# Nanobody substitutions against a Vibrio acetyltransferase

The target, [ribosomal protein uS5]-alanine N-acetyltransferase from Vibrio: MERLSTPQQVFEQDGDIILRTAEPTDGQLISDYFIANRAHLKQWEPRREDAFFSESGWTQRLIKLNELHRMGLGYYLIIIDSESGEMLGTVSFSNISRFPFHACNLGYSLGENAQGRGVMTRALKMAVNYMFNIQNIHRIMAGYMPRNQRSEAVLNRLGFKREGFAEDYLLIDGRWEDHNLTSLINPNWKES

The starting nanobody: EVQLVESGGGLVQPGGSLRLSCAASGFTFSTFSMGWFRQAPGQEREFVAAINLHSSYTDYSDSAEGRFTISRDNAKNTVYLQMNSLKPEDTGVYFCARALSFSRVERGAVWGQGTQVTVSS

Backbone model:
């Protein structure tokens, strides 16, 4: 049986890091990442069901996510250390709308041991390039909790501009949390 | 230095079996997916089999499914390909690969030197 190859999958490299589309074979890699970083990410992420921390749960999720990628409805990417093969973080694009909005939402996470290497800024530059120049998205939107200084700094370095404030925006770790709302605009958007 | 060294190739009659081994060094073997590819003379290198880092997922080409089995031993830094019911069209050089992606194996892969498999009467 020939392996199905989807066009426009991501595989980009910047020195020692790779940003690529997650695959069904990554179930253990991703579940291990979230297990190892559970305490580190707890205050910034929604509560998760047990399947989120299991290889089999992620394998099933990845089959569906790979289908969404093929359809242009969602992109779930992972950051890999090219020398060790270790997973360093996640980058996702969701809520993809076309005419007339041409916009999507950005989510991301970084492992505790991947801090201090410029990993997220480098990965997001590659991810934004894919969304702007390959997928021709006009607007990428990102929200962050006001106390999340690391997220704020990353988005600022990438040129995201604040557009607003949303009260009780997301249910994070059992609480409705306020978010600052930002966006990044594609200077090279092309009408097809 | 990352190295992959294949062994176990040889001349075998149709219907025979071979077991290929790939000894890996110079990197943390247990954190990478591994694969086997083959190349017949005058043809492009083609996918044969892949296995993820903990052996919980494997994939095979149509021609390999049901006849070949990929496995790995993370304690020995070795990946194996058990080849049964060999056919003349299985002839070629078999390469071990360290893969960063199953769907984009050619991107960032590290290759071994290969081991020759010849199936003929």

The site spans target strand residues F11, I18 and R20, the loops E23–D26 and S82–E86, and neighbouring helices. The binder reaches it with three loops, CDR1, CDR2 and CDR3. Numbering is sequential along each chain and follows no antibody scheme.

All structures and binding changes here are computed, not measured. Each step modifies the baseline, meaning the best design so far.

## Step 1

Do S101F, F102S and R107V reduce affinity for the target?

Result: Yes, predicted affinity falls sharply.

In the baseline's CDR3, S101 and the F102 backbone hydrogen-bond to target E23, F102 rests on target T25, and R107 lies against target F11 and bonds to its backbone. The variant cannot be placed reliably, so which contacts fail is unknown. The baseline stays.

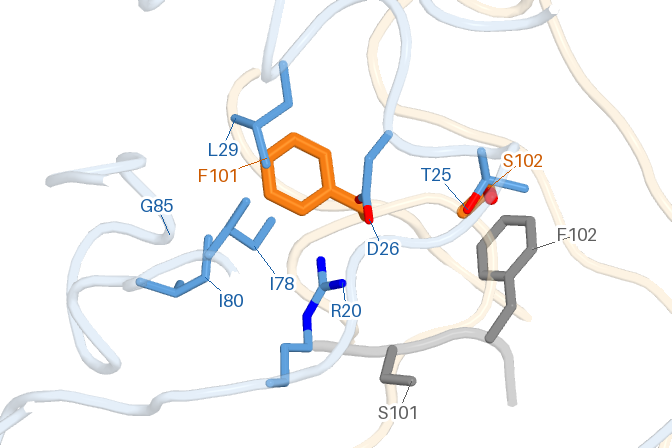
F102S and S101F overlaid on the baseline pose, with old side chains gray, new ones orange and target residues, including R20, T25 and D26, blue. These views use one predicted model apiece and draw its polar contacts as dashes; some don't hold up in repeat predictions, and the text doesn't count them.

## Step 2

Do H54S, L100F and F102L make a better or a worse binder?

Result: A worse one, by prediction.

Beforehand, binder H54 touches target Q28, L100 nestles against target F11 and I18, and F102 meets target T25. A rigid ring may fit poorly in place of L100, but the variant's position is too uncertain to tell. Nothing is kept.

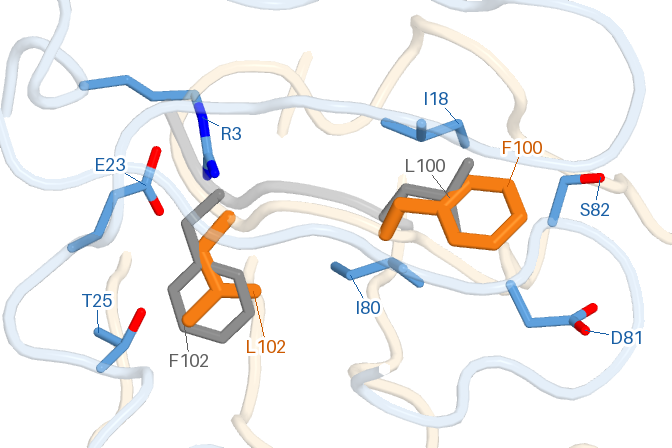
L100F and F102L near target I18, E23, T25 and I80.

## Step 3

After H54S and L100G, does the binder attach better?

Result: No, it is expected to attach far less well.

Glycine removes the side chain covering target F11 and I18 and makes CDR3 more flexible. Either effect could hurt, though there is no dependable model of the complex and H54S is also present. The baseline stands.

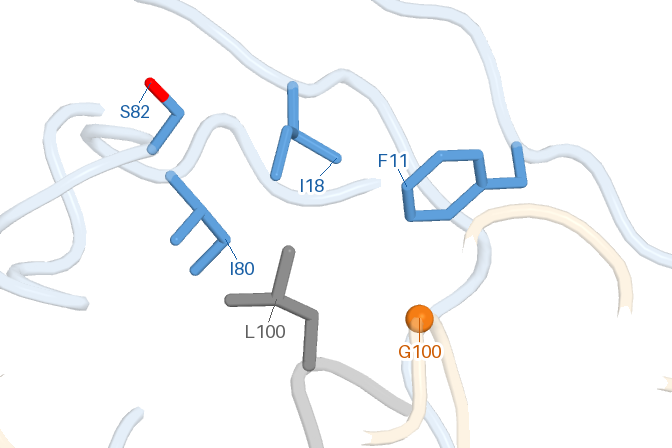
L100G beside target F11, I18, I80 and S82.

## Step 4

Is the variant with N52H and S56I a gain or a loss for binding?

Result: A large predicted loss.

In CDR2, N52 only grazes target T25, and S56 target E55. Both replacements are bulkier, but such faint contacts do not explain the drop, and the new arrangement is unresolved. Neither is retained.

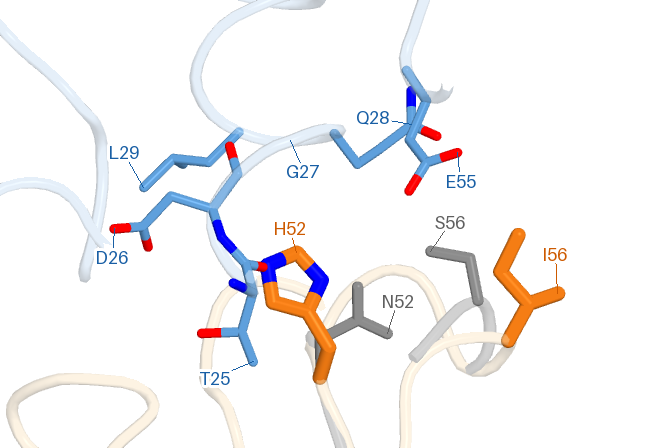
N52H and S56I overlaid on the baseline pose near target T25, Q28 and E55.

## Step 5

Would F102Y and S103D tighten or loosen the grip on the target?

Result: The modelled grip loosens greatly.

Binder F102 and S103 both hydrogen-bond to target E23. Aspartate would put a negative charge beside that glutamate, so repulsion is plausible, although no trustworthy structure confirms it. The baseline is unchanged.

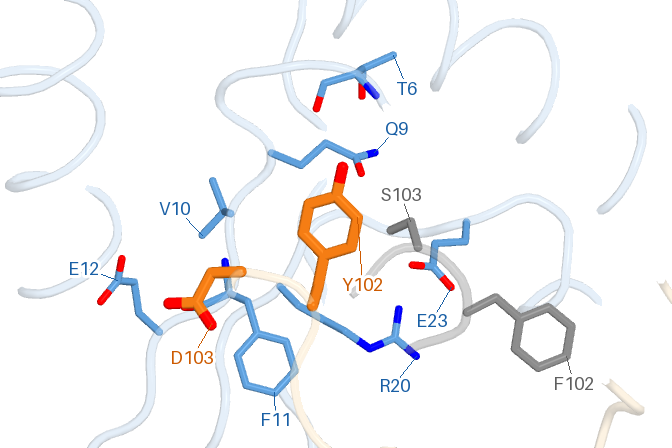
F102Y and S103D overlaid on the baseline pose near target F11, R20 and E23.

## Step 6

Compared with the baseline, do H54F and D59S improve binding?

Result: No, computed binding declines steeply.

Binder H54 leans on target Q28, while binder D59 has no consistent partner. Phenylalanine cannot hydrogen-bond and may suit this polar helix poorly, but the variant's contacts are undetermined. Both substitutions are dropped.

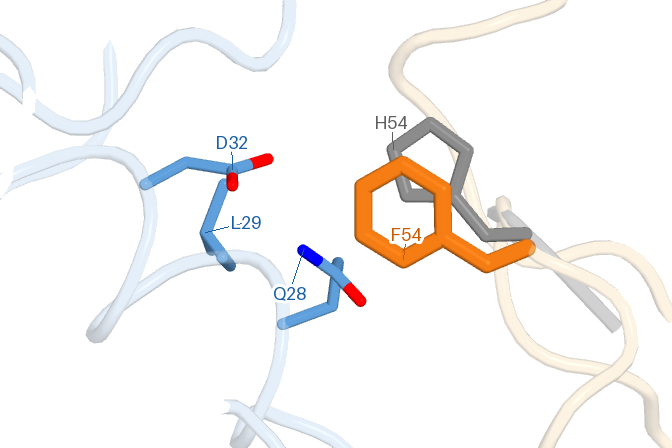
H54F overlaid on the baseline pose near target Q28, L29 and D32.

## Step 7

Do R104H and R107S reduce affinity?

Result: Yes, predicted affinity decreases.

Binder R104 merely brushes target Q9 and E23, whereas R107 holds target F11 by packing and a hydrogen bond. Serine may be too short to do both, though the variant settles into no clear position. The starting design remains the baseline.

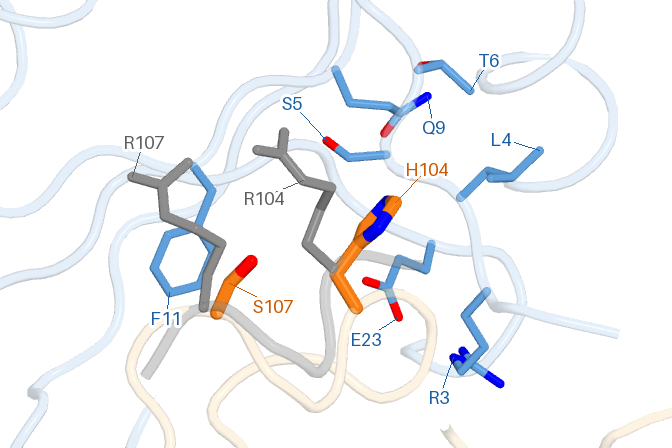
R104H and R107S near target Q9, F11 and E23.

## Step 8

Do S33Y and L53R make a better or a worse binder?

Result: A far better one, by prediction.

Neither original residue has a steady partner. Now Y33 in CDR1 hydrogen-bonds to target D26, while R53 in CDR2 lies along target L29 and forms a salt bridge with target D32. Binder H54 also gains hydrogen bonds to target Q28 and E55, while S101 loses its bond to target E23.

Long hydrogen-bond donors probably reach acidic groups that the old residues cannot engage. The pair shares the credit and enters the baseline.

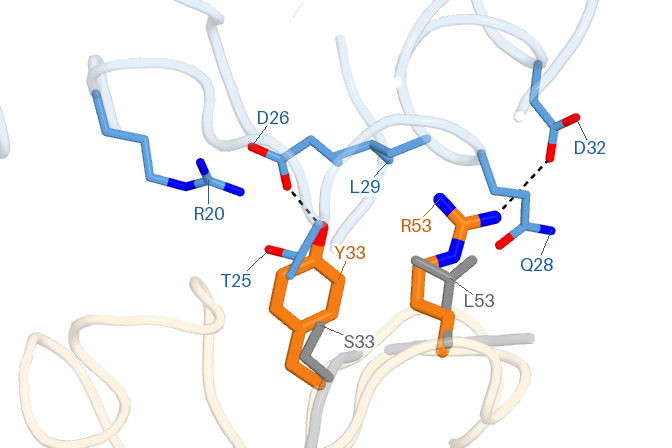
S33Y and L53R with target D26, Q28, L29 and D32.

## Step 9

After T31N and R104L, does the binder attach better?

Result: Yes, it is expected to attach better.

In CDR1, N31 keeps threonine's hydrogen bond to the target S84 backbone and its contact with target G85. In CDR3, an arginine skimming target E23 becomes a leucine resting on target F11. Binder H54 gains packing against target E55, and the F102 backbone loses its bond to target E23.

Covering an aromatic ring with leucine may explain the gain, but neither substitution is tested alone. Both carry forward.

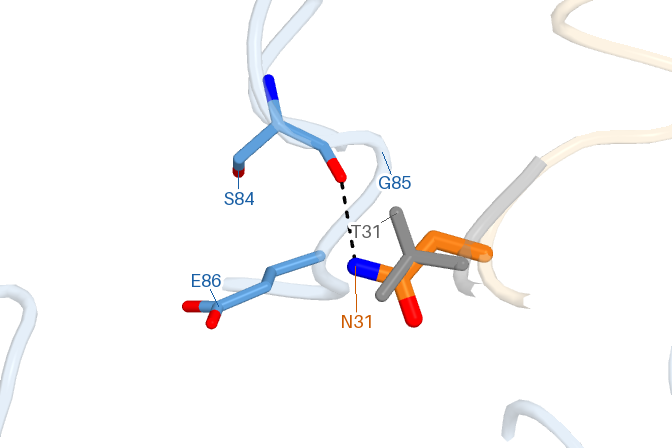
T31N beside target S84, G85 and E86.

## Step 10

Is the variant with D59E, R98Y and R107Y a gain or a loss?

Result: A large loss in computed binding.

In this baseline, binder D59 forms a salt bridge with target R3, and R98 and R107 hydrogen-bond to the backbones of target S82 and F11, respectively. Removing two positive charges near an acidic site may be costly, but the new contacts cannot be read with confidence. The baseline holds.

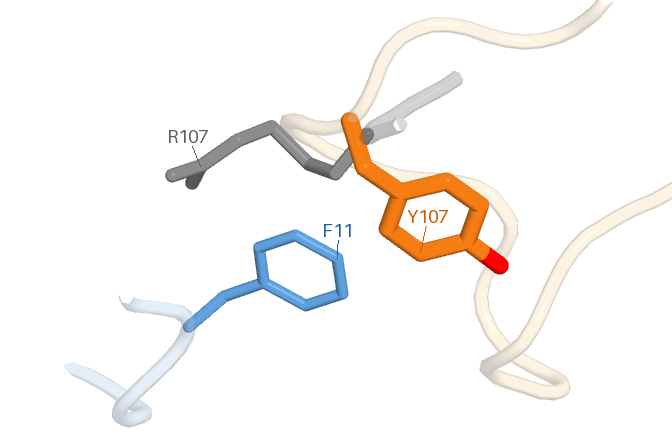
R107Y beside target F11.

## Step 11

Would R98K and R107Y tighten or loosen the grip?

Result: The modelled grip loosens greatly.

Binder K98 hardly reaches target S82, and Y107 sits against target T6 and F11 without arginine's hydrogen bond. The binder F102 backbone regains its bond to target E23, and E106 forms a salt bridge with target R3. These gains apparently cannot make up for the two arginines' bonds to the target backbone. Neither substitution is kept.

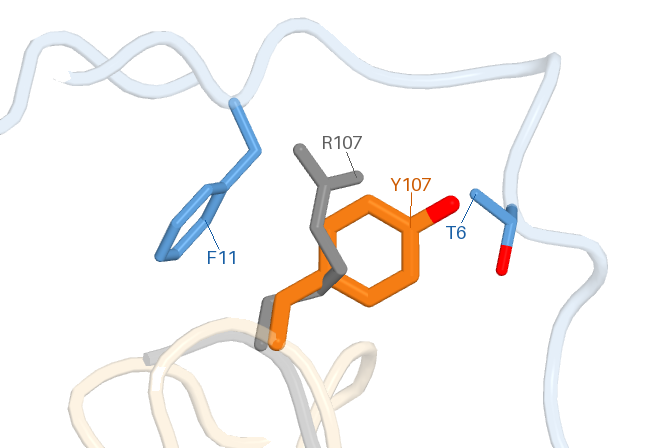
R107Y with target T6 and F11.

## Step 12

Compared with the baseline, do H54S, Y57F and F102M improve binding?

Result: Yes, predicted binding improves.

Binder S54 still touches target Q28 and bonds to target E55, though histidine's bond to Q28 goes. F57 extends its packing from target T25 to P24 and T59. M102 keeps target T25 but gives up contacts with target M1 and R3. Elsewhere in the binder, N52 gains a bond to the target T25 backbone, R98 and the S103 backbone lose hydrogen bonds, and L100 leaves target F11.

Shedding the hydroxyl may let the ring at 57 settle more snugly. H54S also appears in steps 2 and 3, so its own effect is unclear. All three join the baseline.

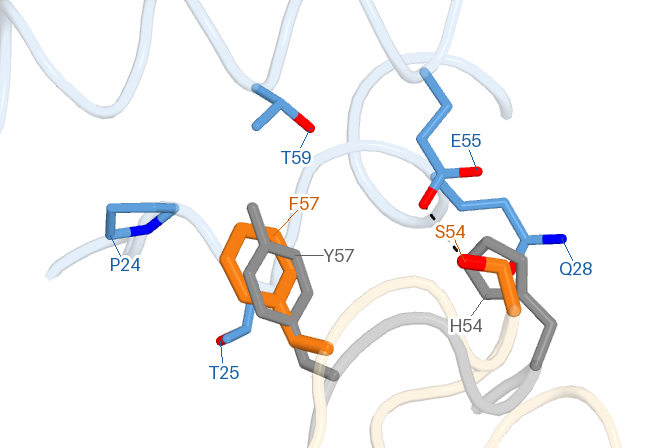
Y57F and H54S with target P24, T25, Q28, E55 and T59.

## Step 13

Do F57Y, L100D and R107G reduce affinity?

Result: Yes, computed affinity drops sharply.

Binder Y57 loses target P24, and G107 scarcely meets target F11. D100 keeps its backbone bond to target R20 but sets a charge against hydrophobic target I18, probably an unfavorable match. The binder's R53 salt bridge and L104 packing also disappear. The baseline stays.

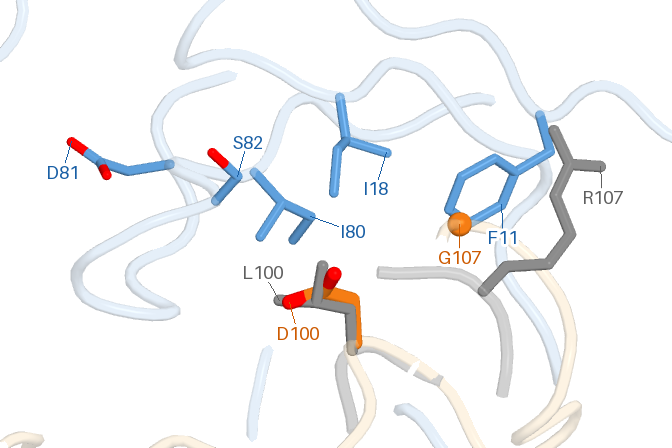
L100D and R107G near target F11, I18, I80 and S82.

## Step 14

Do F32H and S101Y make a better or a worse binder?

Result: A worse one, by prediction.

Binder H32 preserves packing against target S84 and G85. Y101 keeps target R20, adds hydrogen bonds to target Q9 and E23, and reaches target F11, which binder L104 no longer touches. The bulky tyrosine may crowd out that leucine, so added contacts need not help. Neither substitution is retained.

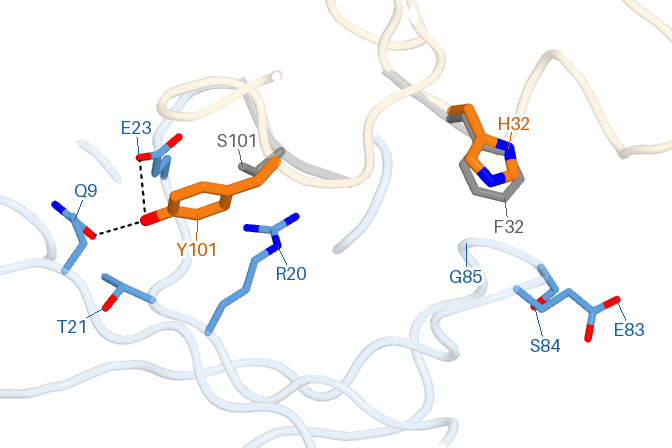
S101Y and F32H with target Q9, R20, E23, S84 and G85.

## Step 15

After F32Q and R107I, does the binder attach better?

Result: No, it is expected to attach less well.

Binder Q32 trades ring packing for a hydrogen bond to the target S84 backbone, while N31 loses its hold on that loop. I107 still touches target F11, but its side chain cannot hydrogen-bond. A new bond from binder R98 to the target E83 backbone seems insufficient compensation. The baseline stands.

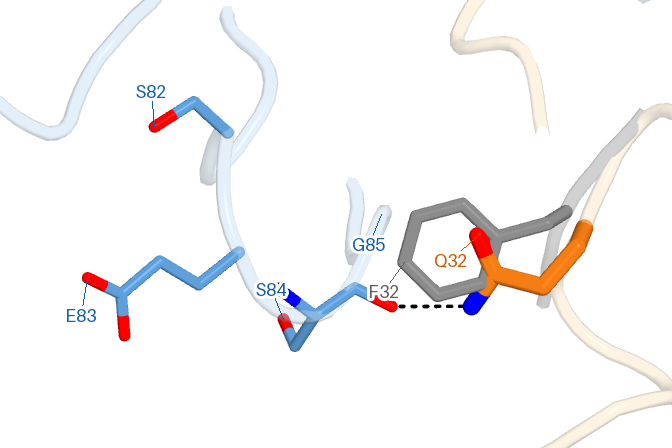
F32Q beside target S82, E83, S84 and G85.

## What the predictions favor

The best design comes from step 12 and is predicted to bind far better than the start, with a confidently modelled interface. It carries T31N, S33Y, L53R, H54S, Y57F, F102M and R104L.

Its sequence: EVQLVESGGGLVQPGGSLRLSCAASGFTFSNFYMGWFRQAPGQEREFVAAINRSSSFTDYSDSAEGRFTISRDNAKNTVYLQMNSLKPEDTGVYFCARALSMSLVERGAVWGQGTQVTVSS

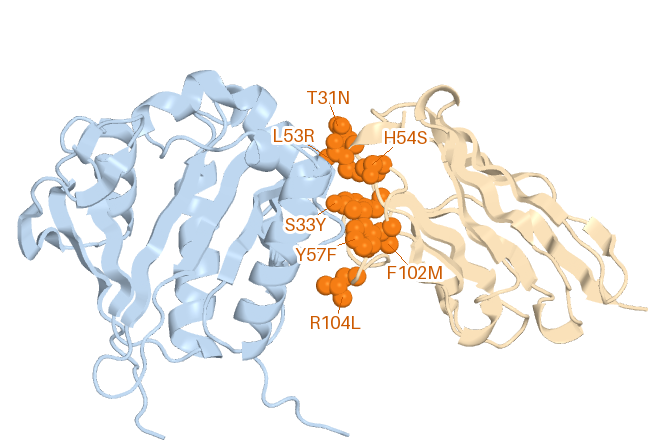
The whole final complex, with the target pale blue, the binder pale orange and side chains that differ from the start as orange spheres.

Because every step combines substitutions, preferences at single positions are inferences.

Facing acidic target residues, the predictions favor hydrogen-bond donors: binder Y33 at target D26, positively charged R53 at target D32, S54 and S56 at target E55, and S103 at target E23.

For packing, they favor nonpolar side chains: binder L100 on target I18, L104 on target F11, F57 and M102 around target T25, and F32 on target S84 and G85, where binder N31 adds a hydrogen bond. Binder R107 both packs against target F11 and bonds to its backbone, and every variant replacing it fares worse.

On the binder, the predictions discourage glycine, aspartate or phenylalanine at 100, large rings at 101, an acid at 103, polar replacements for F32, and giving up the arginine at 107.